# Swaps in a minibinder against an AraC family regulator

The target is a bacterial AraC family transcriptional regulator.

Target sequence: MPMTVSFRVSGFIGLVRFAVFMATAPFTGNGRAATRGLTDVARVNDRGTMAEDVQQQGYTQWAPPVAMADAVDAFWQFWVPRRPHPGEALPRQHRVLPDGCTDLIFDFHHAPGPVWLASSRLAVVGPMKRFVLIDLEPGAVSLGVRLRPGWAQALLGIHPRELCDLNVTVQDCAPALAQLQRRMEDCASPAQAMALLQDTITRRWASFRGTAKPRALHALAHLQASAGRVRMAALARSLGVSERTLHRDILDEAGVAPKLLARVLRFQRAVSLLRARDGADLCDVALECGYADQAHLSRDVRELAGVSPHRTRRLSAVRFLQDRPAPSVGRRAHAGHPLTDRSSP

Starting binder: SNNMTQEEVDELAQEIKEFLEEMFDSMIAILENPESTEEDYFREFRRLFRELVRRFFPRITSEEANRRFLEMLDDKKDRFAERVEEIRRRR

Co-folded model of the target and the binder:
């Protein structure tokens, strides 16, 4: 591709930033418009954290406003029942699969009485290189936002390369967000806390002036749209940079190397197809997703998910982990590549 | 790799500048009209933004033209923010 490709990327980013600014500047603040846009996503029960429906483990997610969809994949919640009923066995662990995203997660335990929070933590969970097992604690609740690769710097002010495979409190990695935790703790309900999270992310998105590496953000969008099938050499050439430069820029902006990100995205598509197609032939899925053969698919699934492709189908019947973010309930991670809690001064 | 003469860049930049001035005036007029709604603002902005992209973005085929385009966008953002703040003070 000619050198004109690199300035076309910066031009496109400039247009997006202009549109965001013009759409939001007259309405910035805690105004009705900002709240109304966020409440079109989905809502948490305002009687407290899923009080009538908290008897079962659950997950819900909401799409962001369309204008933010390039940056935000979802706002979400996850909860664990306070107490299993007699004869009911709750899983002690939840399997979380890598997806290339960075999450901001508010964890708490629902408590009876005038204080609905027993304890709380606001943390950033960086991109994972492989599956993680999370311990499930009765009564735990998580509210989160899942950011697409390339958006952690813009929306959280963090460097995702430093957070790969880590779970770090905002006090340690994003001090500007420490006040958000206190504000969420002061909310009257989990629904109000979620609305505050949505408003905070929307304001940061509306104030975004551009990345230092617009080519990386463009490249990450292409990797996501192709489900990892784009060739790195072709992408680098189309953007007018060397593969080495593109590799460095993606690693800095997404927190994981482009080869790993492409593998994760391909893996996510493969699992999605296996879940959607009852009885699907593994060879056909492998070829459709760009694996060399079934053995290649099987190796990646075992490495990234910790189970065989056959087992992934059974897990997908409960939408296991494909539609669920990595909750921070119980801060221990097991098997594969554990997340680290870094609560240091 | 540049497909534009300096004269072509200057002409395109002038066309974009005039469009952005008209867009600025239209959007401010909506904000100043107490009968206008947020929906009126968003609807007109989407219309004008689509036109900006459709008419001009494909014609930006040099690095110089792109740089001037971005500078004009940034200038309008700054001036728009000032006018929005002025409108707020009167309310």
């Amino acid at each position: 591709m000619p050198m004109t490709v690199s300035f076309r990327v910066s031009g496109f980013i400039g247009l997006v930033r202009f549109a965001v600014f013009m759409a939001t500047a007259p309405f910035t603040g805690n105004g009705r418009a900002a709240t109304r846009g966020l409440t079109d996503v989905a809502r948490v029960n305002d009687r407290g954290t899923m009080a009538e429906d908290v008897q079962q483990q659950g997950y819900t997610q909401w799409a962001p406003p369309v204008a933010m969809a390039d940056a935000v994949d979802a706002f979400w919640q996850f909860w664990v029942p306070r107490r299993p009923h007699p004869g009911e066995a709750l899983p002690r662990q939840h399997r979380v699969l890598p997806d290339g995203c960075t999450d901001l997660i508010f964890d708490f335990h629902h408590a009876p009485g005038p204080v609905w929070l027993a304890s709380s933590r606001l943390a950033v969970v960086g991109p994972m290189k492989r599956f993680v097992l999370i311990d499930l604690e009765p009564g735990a609740v998580s509210l989160g936002v899942r950011l697409r690769p390339g958006w952690a710097q813009a929306l959280l002010g963090i460097h995702p390369r430093e957070l790969c495979d880590l779970n770090v409190t905002v006090q340690d990695c994003a001090p500007a967000l420490a006040q958000l935790q206190r504000r969420m703790e002061d909310c009257a309900s989990p629904a109000q806390a979620m609305a505050l999270l949505q408003d905070t992310i929307t304001r940061r998105w509306a104030s975004f002036r551009g990345t230092a590496k617009p080519r990386a953000l463009h490249a990450l969008a292409h990797l996501q749209a192709s489900a990892g099938r784009v060739r790195m050499a072709a992408l680098a050439r189309s953007l007018g940079v060397s593969e080495r430069t593109l590799h460095r820029d993606i690693l800095d902006e997404a927190g994981v190397a482009p080869k790993l990100l492409a593998r994760v995205l391909r893996f996510q598509r493969a699992v999605s197809l296996l879940r959607a197609r009852d009885g699907a032939d593994l060879c056909d899925v492998a070829l459709e997703c760009g694996y060399a053969d079934q053995a290649h698919l099987s190796r990646d699934v075992r490495e990234l998910a910790g189970v065989s492709p056959h087992r992934t189908r059974r897990l997908s019947a409960v939408r296991f982990l494909q539609d669920r973010p990595a909750p921070s309930v119980g801060r221990r991670a097991h098997a594969g590549h554990p997340l680290t809690d870094r609560s240091s001064p | 790799s540049n497909n534009m003469t300096q004269e072509e860049v200057d002409e395109l930049a002038q066309e974009i500048k005039e469009f952005l001035e008209e867009m600025f005036d239209s959007m401010i007029a909506i904000l100043e009209n107490p009968e206008s709604t947020e929906e009126d603002y968003f609807r007109e902005f989407r219309r004008l933004f689509r036109e900006l992209v459709r008419r001009f973005f494909p014609r930006i085929t040099s690095e110089e033209a792109n740089r001037r385009f971005l500078e004009m966008l940034d200038d309008k953002k700054d001036r728009f923010a000032e006018r929005v703040e002025e409108i707020r003070r009167r309310r």

Every structure here is a computed model of the complex, and every binding outcome is a prediction rather than a measurement.

## M23L/F57Y

The double swap M23L/F57Y is predicted to be very helpful. In the binder's second helix, Phe57 lies against target Arg8, Gly11, Phe12 and Leu15. Tyr57 leaves Arg8, reaches target Thr202 and Arg203, and hydrogen-bonds to Asp199 and the Phe12 backbone. Its hydroxyl plausibly suits this partly polar site. In the first helix, Leu23 only grazes target Phe18, where Met23 rests more fully. Neither swap is tested alone, so the credit cannot be divided. This mutant becomes the parent, the design on which the next swap is made and judged.

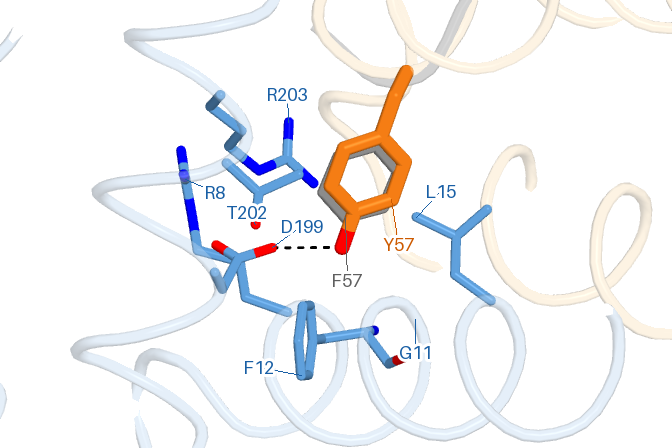
F57Y, with the old binder overlaid on the new pose: old side chain gray, new one orange, and target residues, including Arg8, Phe12, Asp199 and Arg203, blue. Here and below, any dashes link polar atoms that lie close in one sampled model; the text counts only contacts that most of the models share.

## F45W

F45W is predicted to be helpful. Both rings, projecting from the second helix, meet target Phe18, Ala19 and Met22, so the larger indole may simply cover this hydrophobic patch better. Elsewhere, binder Leu70 gains contact with target Gly11, while binder Phe49 loses target Phe18. Trp45 joins the parent.

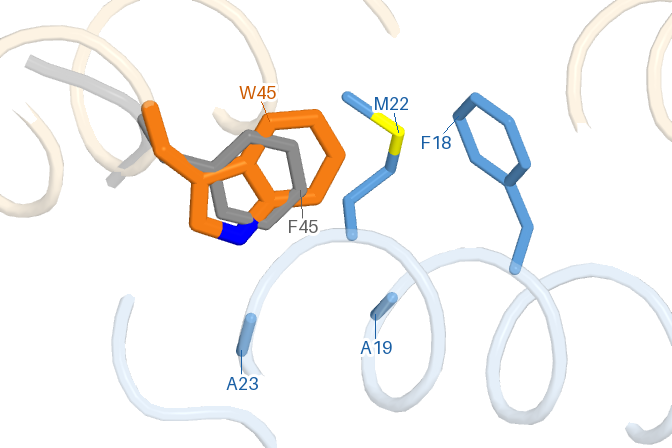
F45W beside target Phe18, Ala19, Met22 and Ala23.

## E38R/R54W

Together, E38R/R54W are predicted to be very harmful. Both sit in the second helix. Arg38 reverses the charge of Glu38 but still touches target Phe27. Arg54 hydrogen-bonds to the target backbone at Trp205 and Phe208, whereas Trp54 bonds at Ala206 instead. Removing a positive charge near target Arg209 does not rescue the mutant. Either swap could be responsible, and neither is kept.

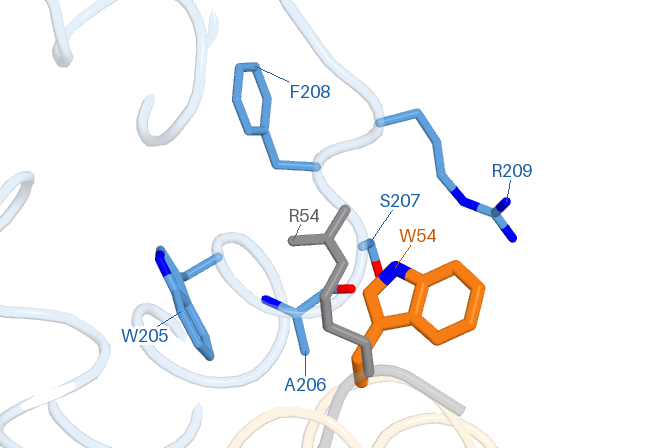
R54W beside the target stretch from Trp205 to Arg209.

## E38N

On its own, E38N is predicted to be very harmful. Asn38 touches target Phe27 just as Glu38 does, so the local contact does not explain the result. Farther along the helix, binder Arg50 moves its hydrogen bond from the backbone of target Ala67 to that of Phe208. Both replacements at position 38 remove a negative charge, suggesting that this charge matters. The parent keeps Glu38.

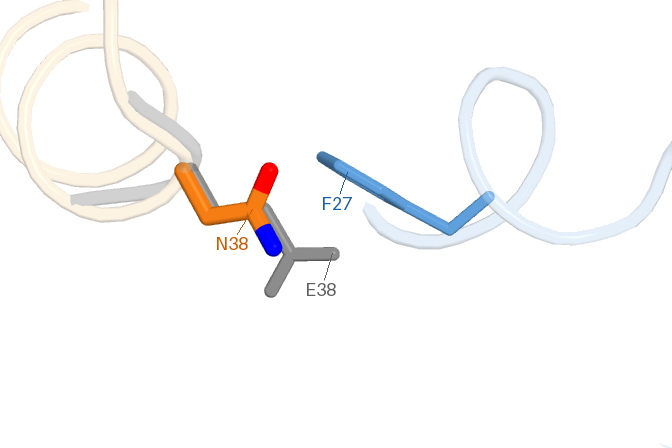
E38N near target Phe27, with the old binder overlaid on the new pose.

## M27F/R88S

The M27F/R88S pair is predicted to be harmful. In the first helix, Phe27 preserves the contact that Met27 makes with target Met22. In the third, Arg88 hydrogen-bonds to the target backbone at Ala25, Pro26 and Gly29, while Ser88 finds no lasting partner. Serine is probably too short to reach that loop, although M27F may share the blame. Both swaps are dropped.

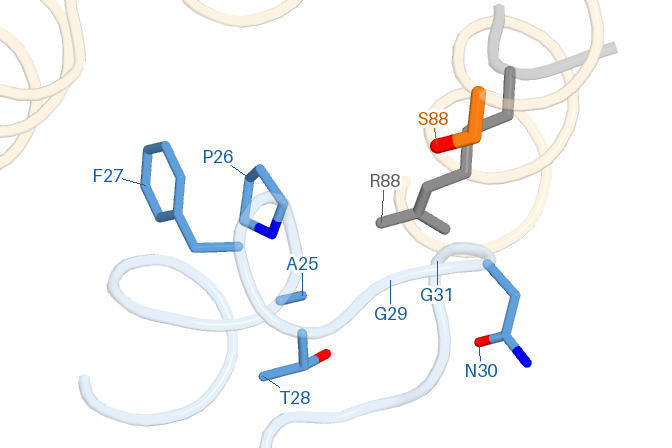
R88S beside the target stretch from Ala25 to Gly31.

## F42L

Trimming a ring with F42L is predicted to be helpful. Phe42, in the second helix, touches target Ala23 and Phe27. Leu42 retains only Ala23, which binder Trp45 now reaches too. The smaller side chain may let the neighboring tryptophan settle against the target. This mutant becomes the parent.

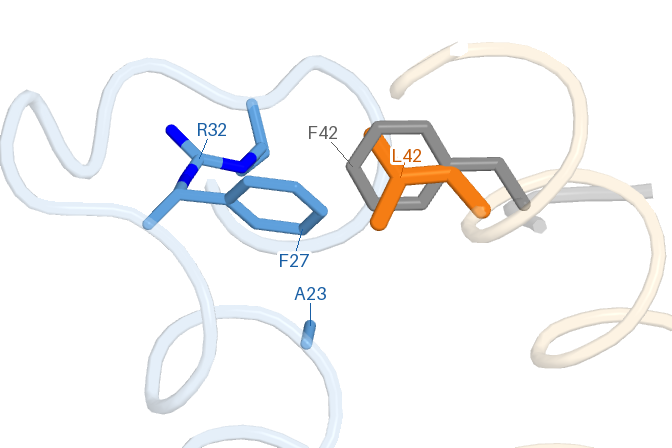
F42L among target Ala23, Phe27 and Arg32.

## S62V

S62V is predicted to be very harmful. Ser62 sits in the loop before the binder's third helix and only brushes target Phe7, yet with valine the binder cannot be placed reliably. Serine often caps the start of a helix, so the damage may be to the binder's own shape. The parent is unchanged.

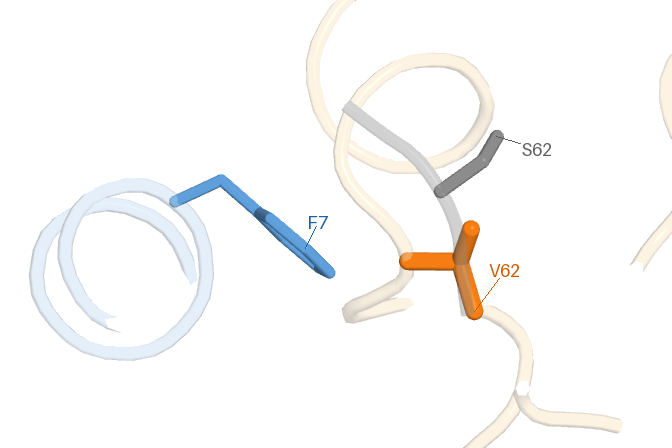
S62V near target Phe7, with the mutant overlaid on the parent's pose.

## F49I

The hydrophobic swap F49I is predicted to be very harmful. Phe49, midway along the second helix, rests against target Leu15 and Ala19. The mutant's placement is too uncertain to assign new contacts. Isoleucine branches close to the backbone and may fit poorly in this part of the helix. Phe49 stays.

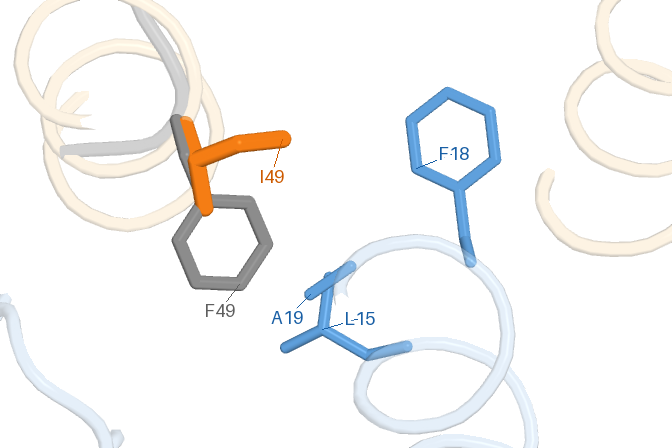
F49I near target Leu15, Phe18 and Ala19, with the mutant overlaid on the parent's pose.

## L20H/R46M

In combination, L20H/R46M are predicted to be harmful. Leu20, in the first helix, grazes target Phe18, while His20 has no persistent target contact. In the second helix, Met46 touches target Val66 as Arg46 does. A polar ring in a greasy spot or the lost charge could be the cost, but the contacts do not settle which. Neither swap carries forward.

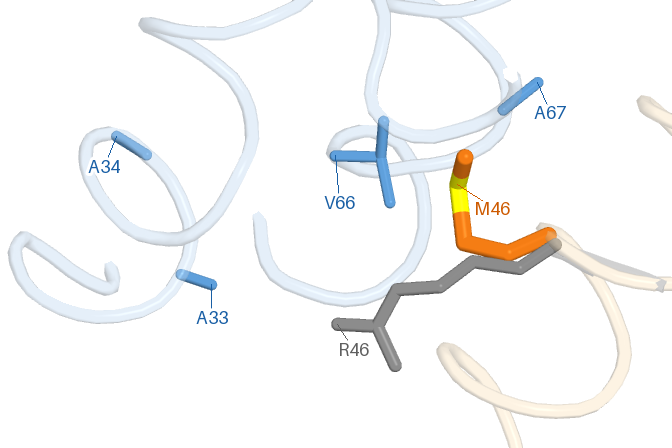
R46M among target Ala33, Ala34, Val66 and Ala67.

## S62L

S62L is predicted to be very harmful. The loop serine's light touch on target Phe7 again gives way to an uncertain binding position. Leucine lacks valine's branching near the backbone, so the likelier shared problem is added hydrophobic bulk or the missing hydroxyl. The parent retains Ser62.

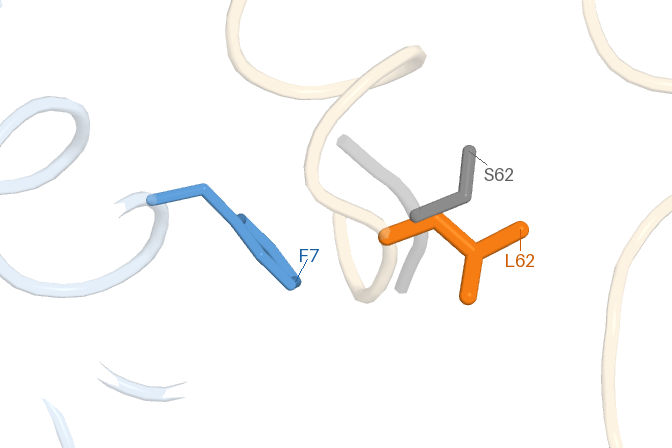
S62L near target Phe7, with the mutant superimposed on the parent's pose.

## K77R

K77R is predicted to be harmless, leaving the design about level with the parent. Lys77, in the third helix, lies along target Phe18 and Phe21, while Arg77 keeps only Phe21. Either long, positive side chain seems to suit this aromatic surface. With no clear gain, Lys77 stays.

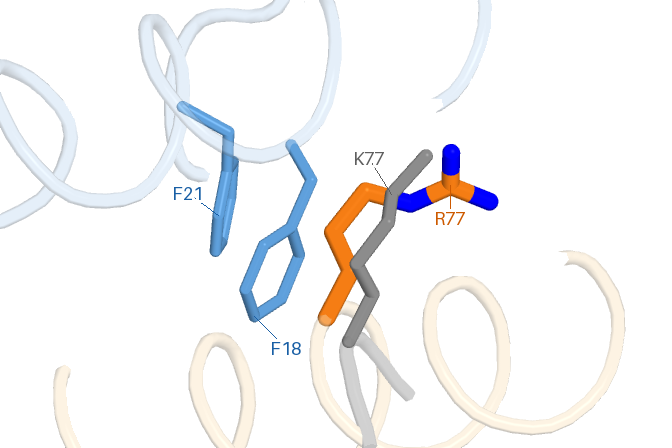
K77R beside target Phe18 and Phe21.

## R54F

The single swap R54F is predicted to be very harmful. Arg54's hydrogen bonds to target Trp205, Phe208 and Arg209 disappear, and Phe54 holds no consistent contact. The binder shifts, and its Arg50 also loses the bond to target Ala67. Exposed backbone carbonyls probably favor a long, flexible hydrogen-bond donor, a reading that also fits the mutant containing R54W. The swap is discarded.

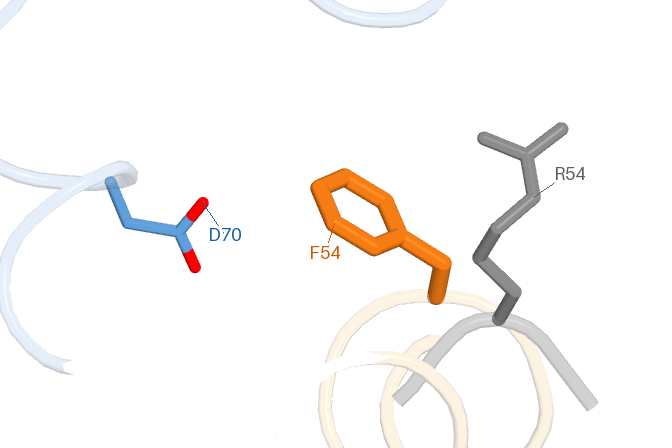
R54F with target Asp70, the old binder overlaid on the new pose.

## F49A

Removing a ring with F49A is predicted to be harmless, with little change either way. Ala49 gives up target Leu15 and Ala19 and merely skims Val66 and Ala67. The ring therefore appears dispensable, which suggests that isoleucine's trouble here comes from its shape rather than from lost aromatic contact. The parent keeps Phe49.

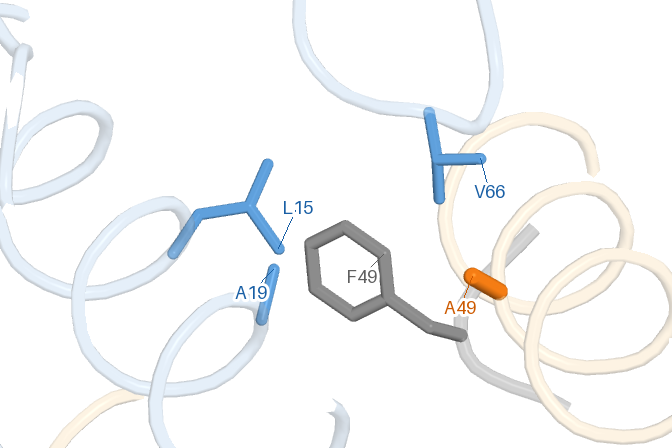
F49A among target Leu15, Ala19 and Val66.

## L73Y

L73Y is predicted to be very harmful. Leu73, in the third helix, touches target Phe18, and Tyr73 adds Gly14 and Leu15. However, binder Arg50 loses its hydrogen bond to target Ala67, and binder Arg54 loses some of its hold on target Trp205 and Arg209. The bulky ring may gain local contact at the expense of the wider fit. Leu73 remains.

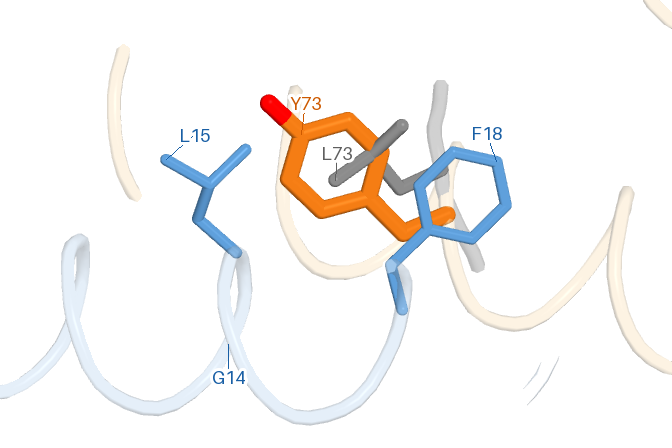
L73Y against target Gly14, Leu15 and Phe18.

## F49I/K77F

The double swap F49I/K77F is predicted to be very harmful. In the parent, Phe49 meets target Leu15 and Ala19, and Lys77 meets target Phe18 and Phe21. The mutant yields no dependable arrangement to compare. F49I alone behaves similarly, so we learn only that Phe77 does not rescue it. Both swaps are dropped.

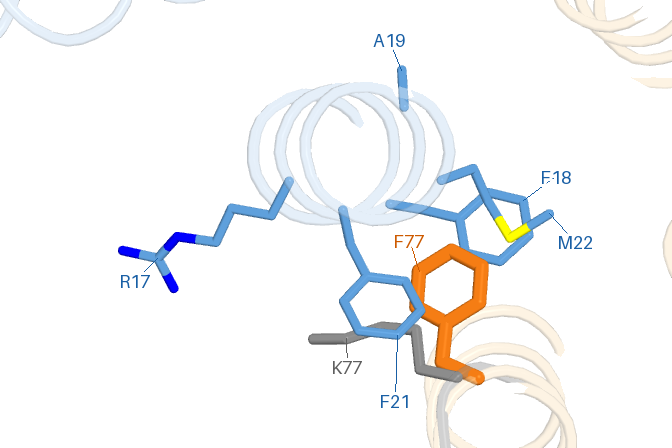
K77F near target Phe18, Phe21 and Met22, with the mutant overlaid on the parent's pose.

## The final design

The best design overall carries M23L/F42L/F45W/F57Y. It is predicted to be far better than the starting binder, and its interface is modeled with confidence.

Final binder: SNNMTQEEVDELAQEIKEFLEELFDSMIAILENPESTEEDYLREWRRLFRELVRRFYPRITSEEANRRFLEMLDDKKDRFAERVEEIRRRR

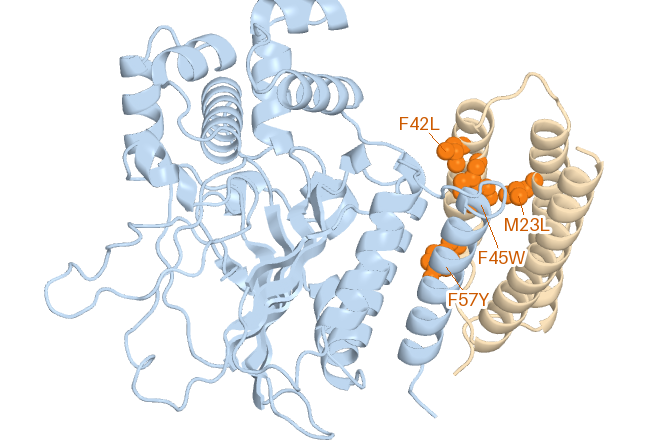
The whole final complex, with the target pale blue, the binder pale orange and the side chains that differ from the start as orange spheres.

## What this target wants from a binder

The predictions favor a hydrophobic face covering target Leu15, Phe18, Ala19, Phe21, Met22 and Ala23. On the binder, that means tryptophan at 45 beside a modest leucine at 42, and leucine rather than tyrosine at 73. Binder Tyr41, Phe69 and Phe80 extend this face, though they go untested. Position 49 accepts phenylalanine or alanine, and 77 accepts lysine or arginine.

Around that face, the models favor hydrogen-bond donors. Binder Arg54 reaches the target backbone at Trp205 and Phe208, binder Tyr57 reaches target Asp199, and binder Arg88 reaches the target backbone at Ala25 and Pro26. Support for Tyr57 and Arg88 comes only from double swaps.

The predictions also favor keeping binder Glu38 and Ser62, despite their modest contacts. They argue against aromatic rings at 54, isoleucine at 49, and valine or leucine in the loop at 62.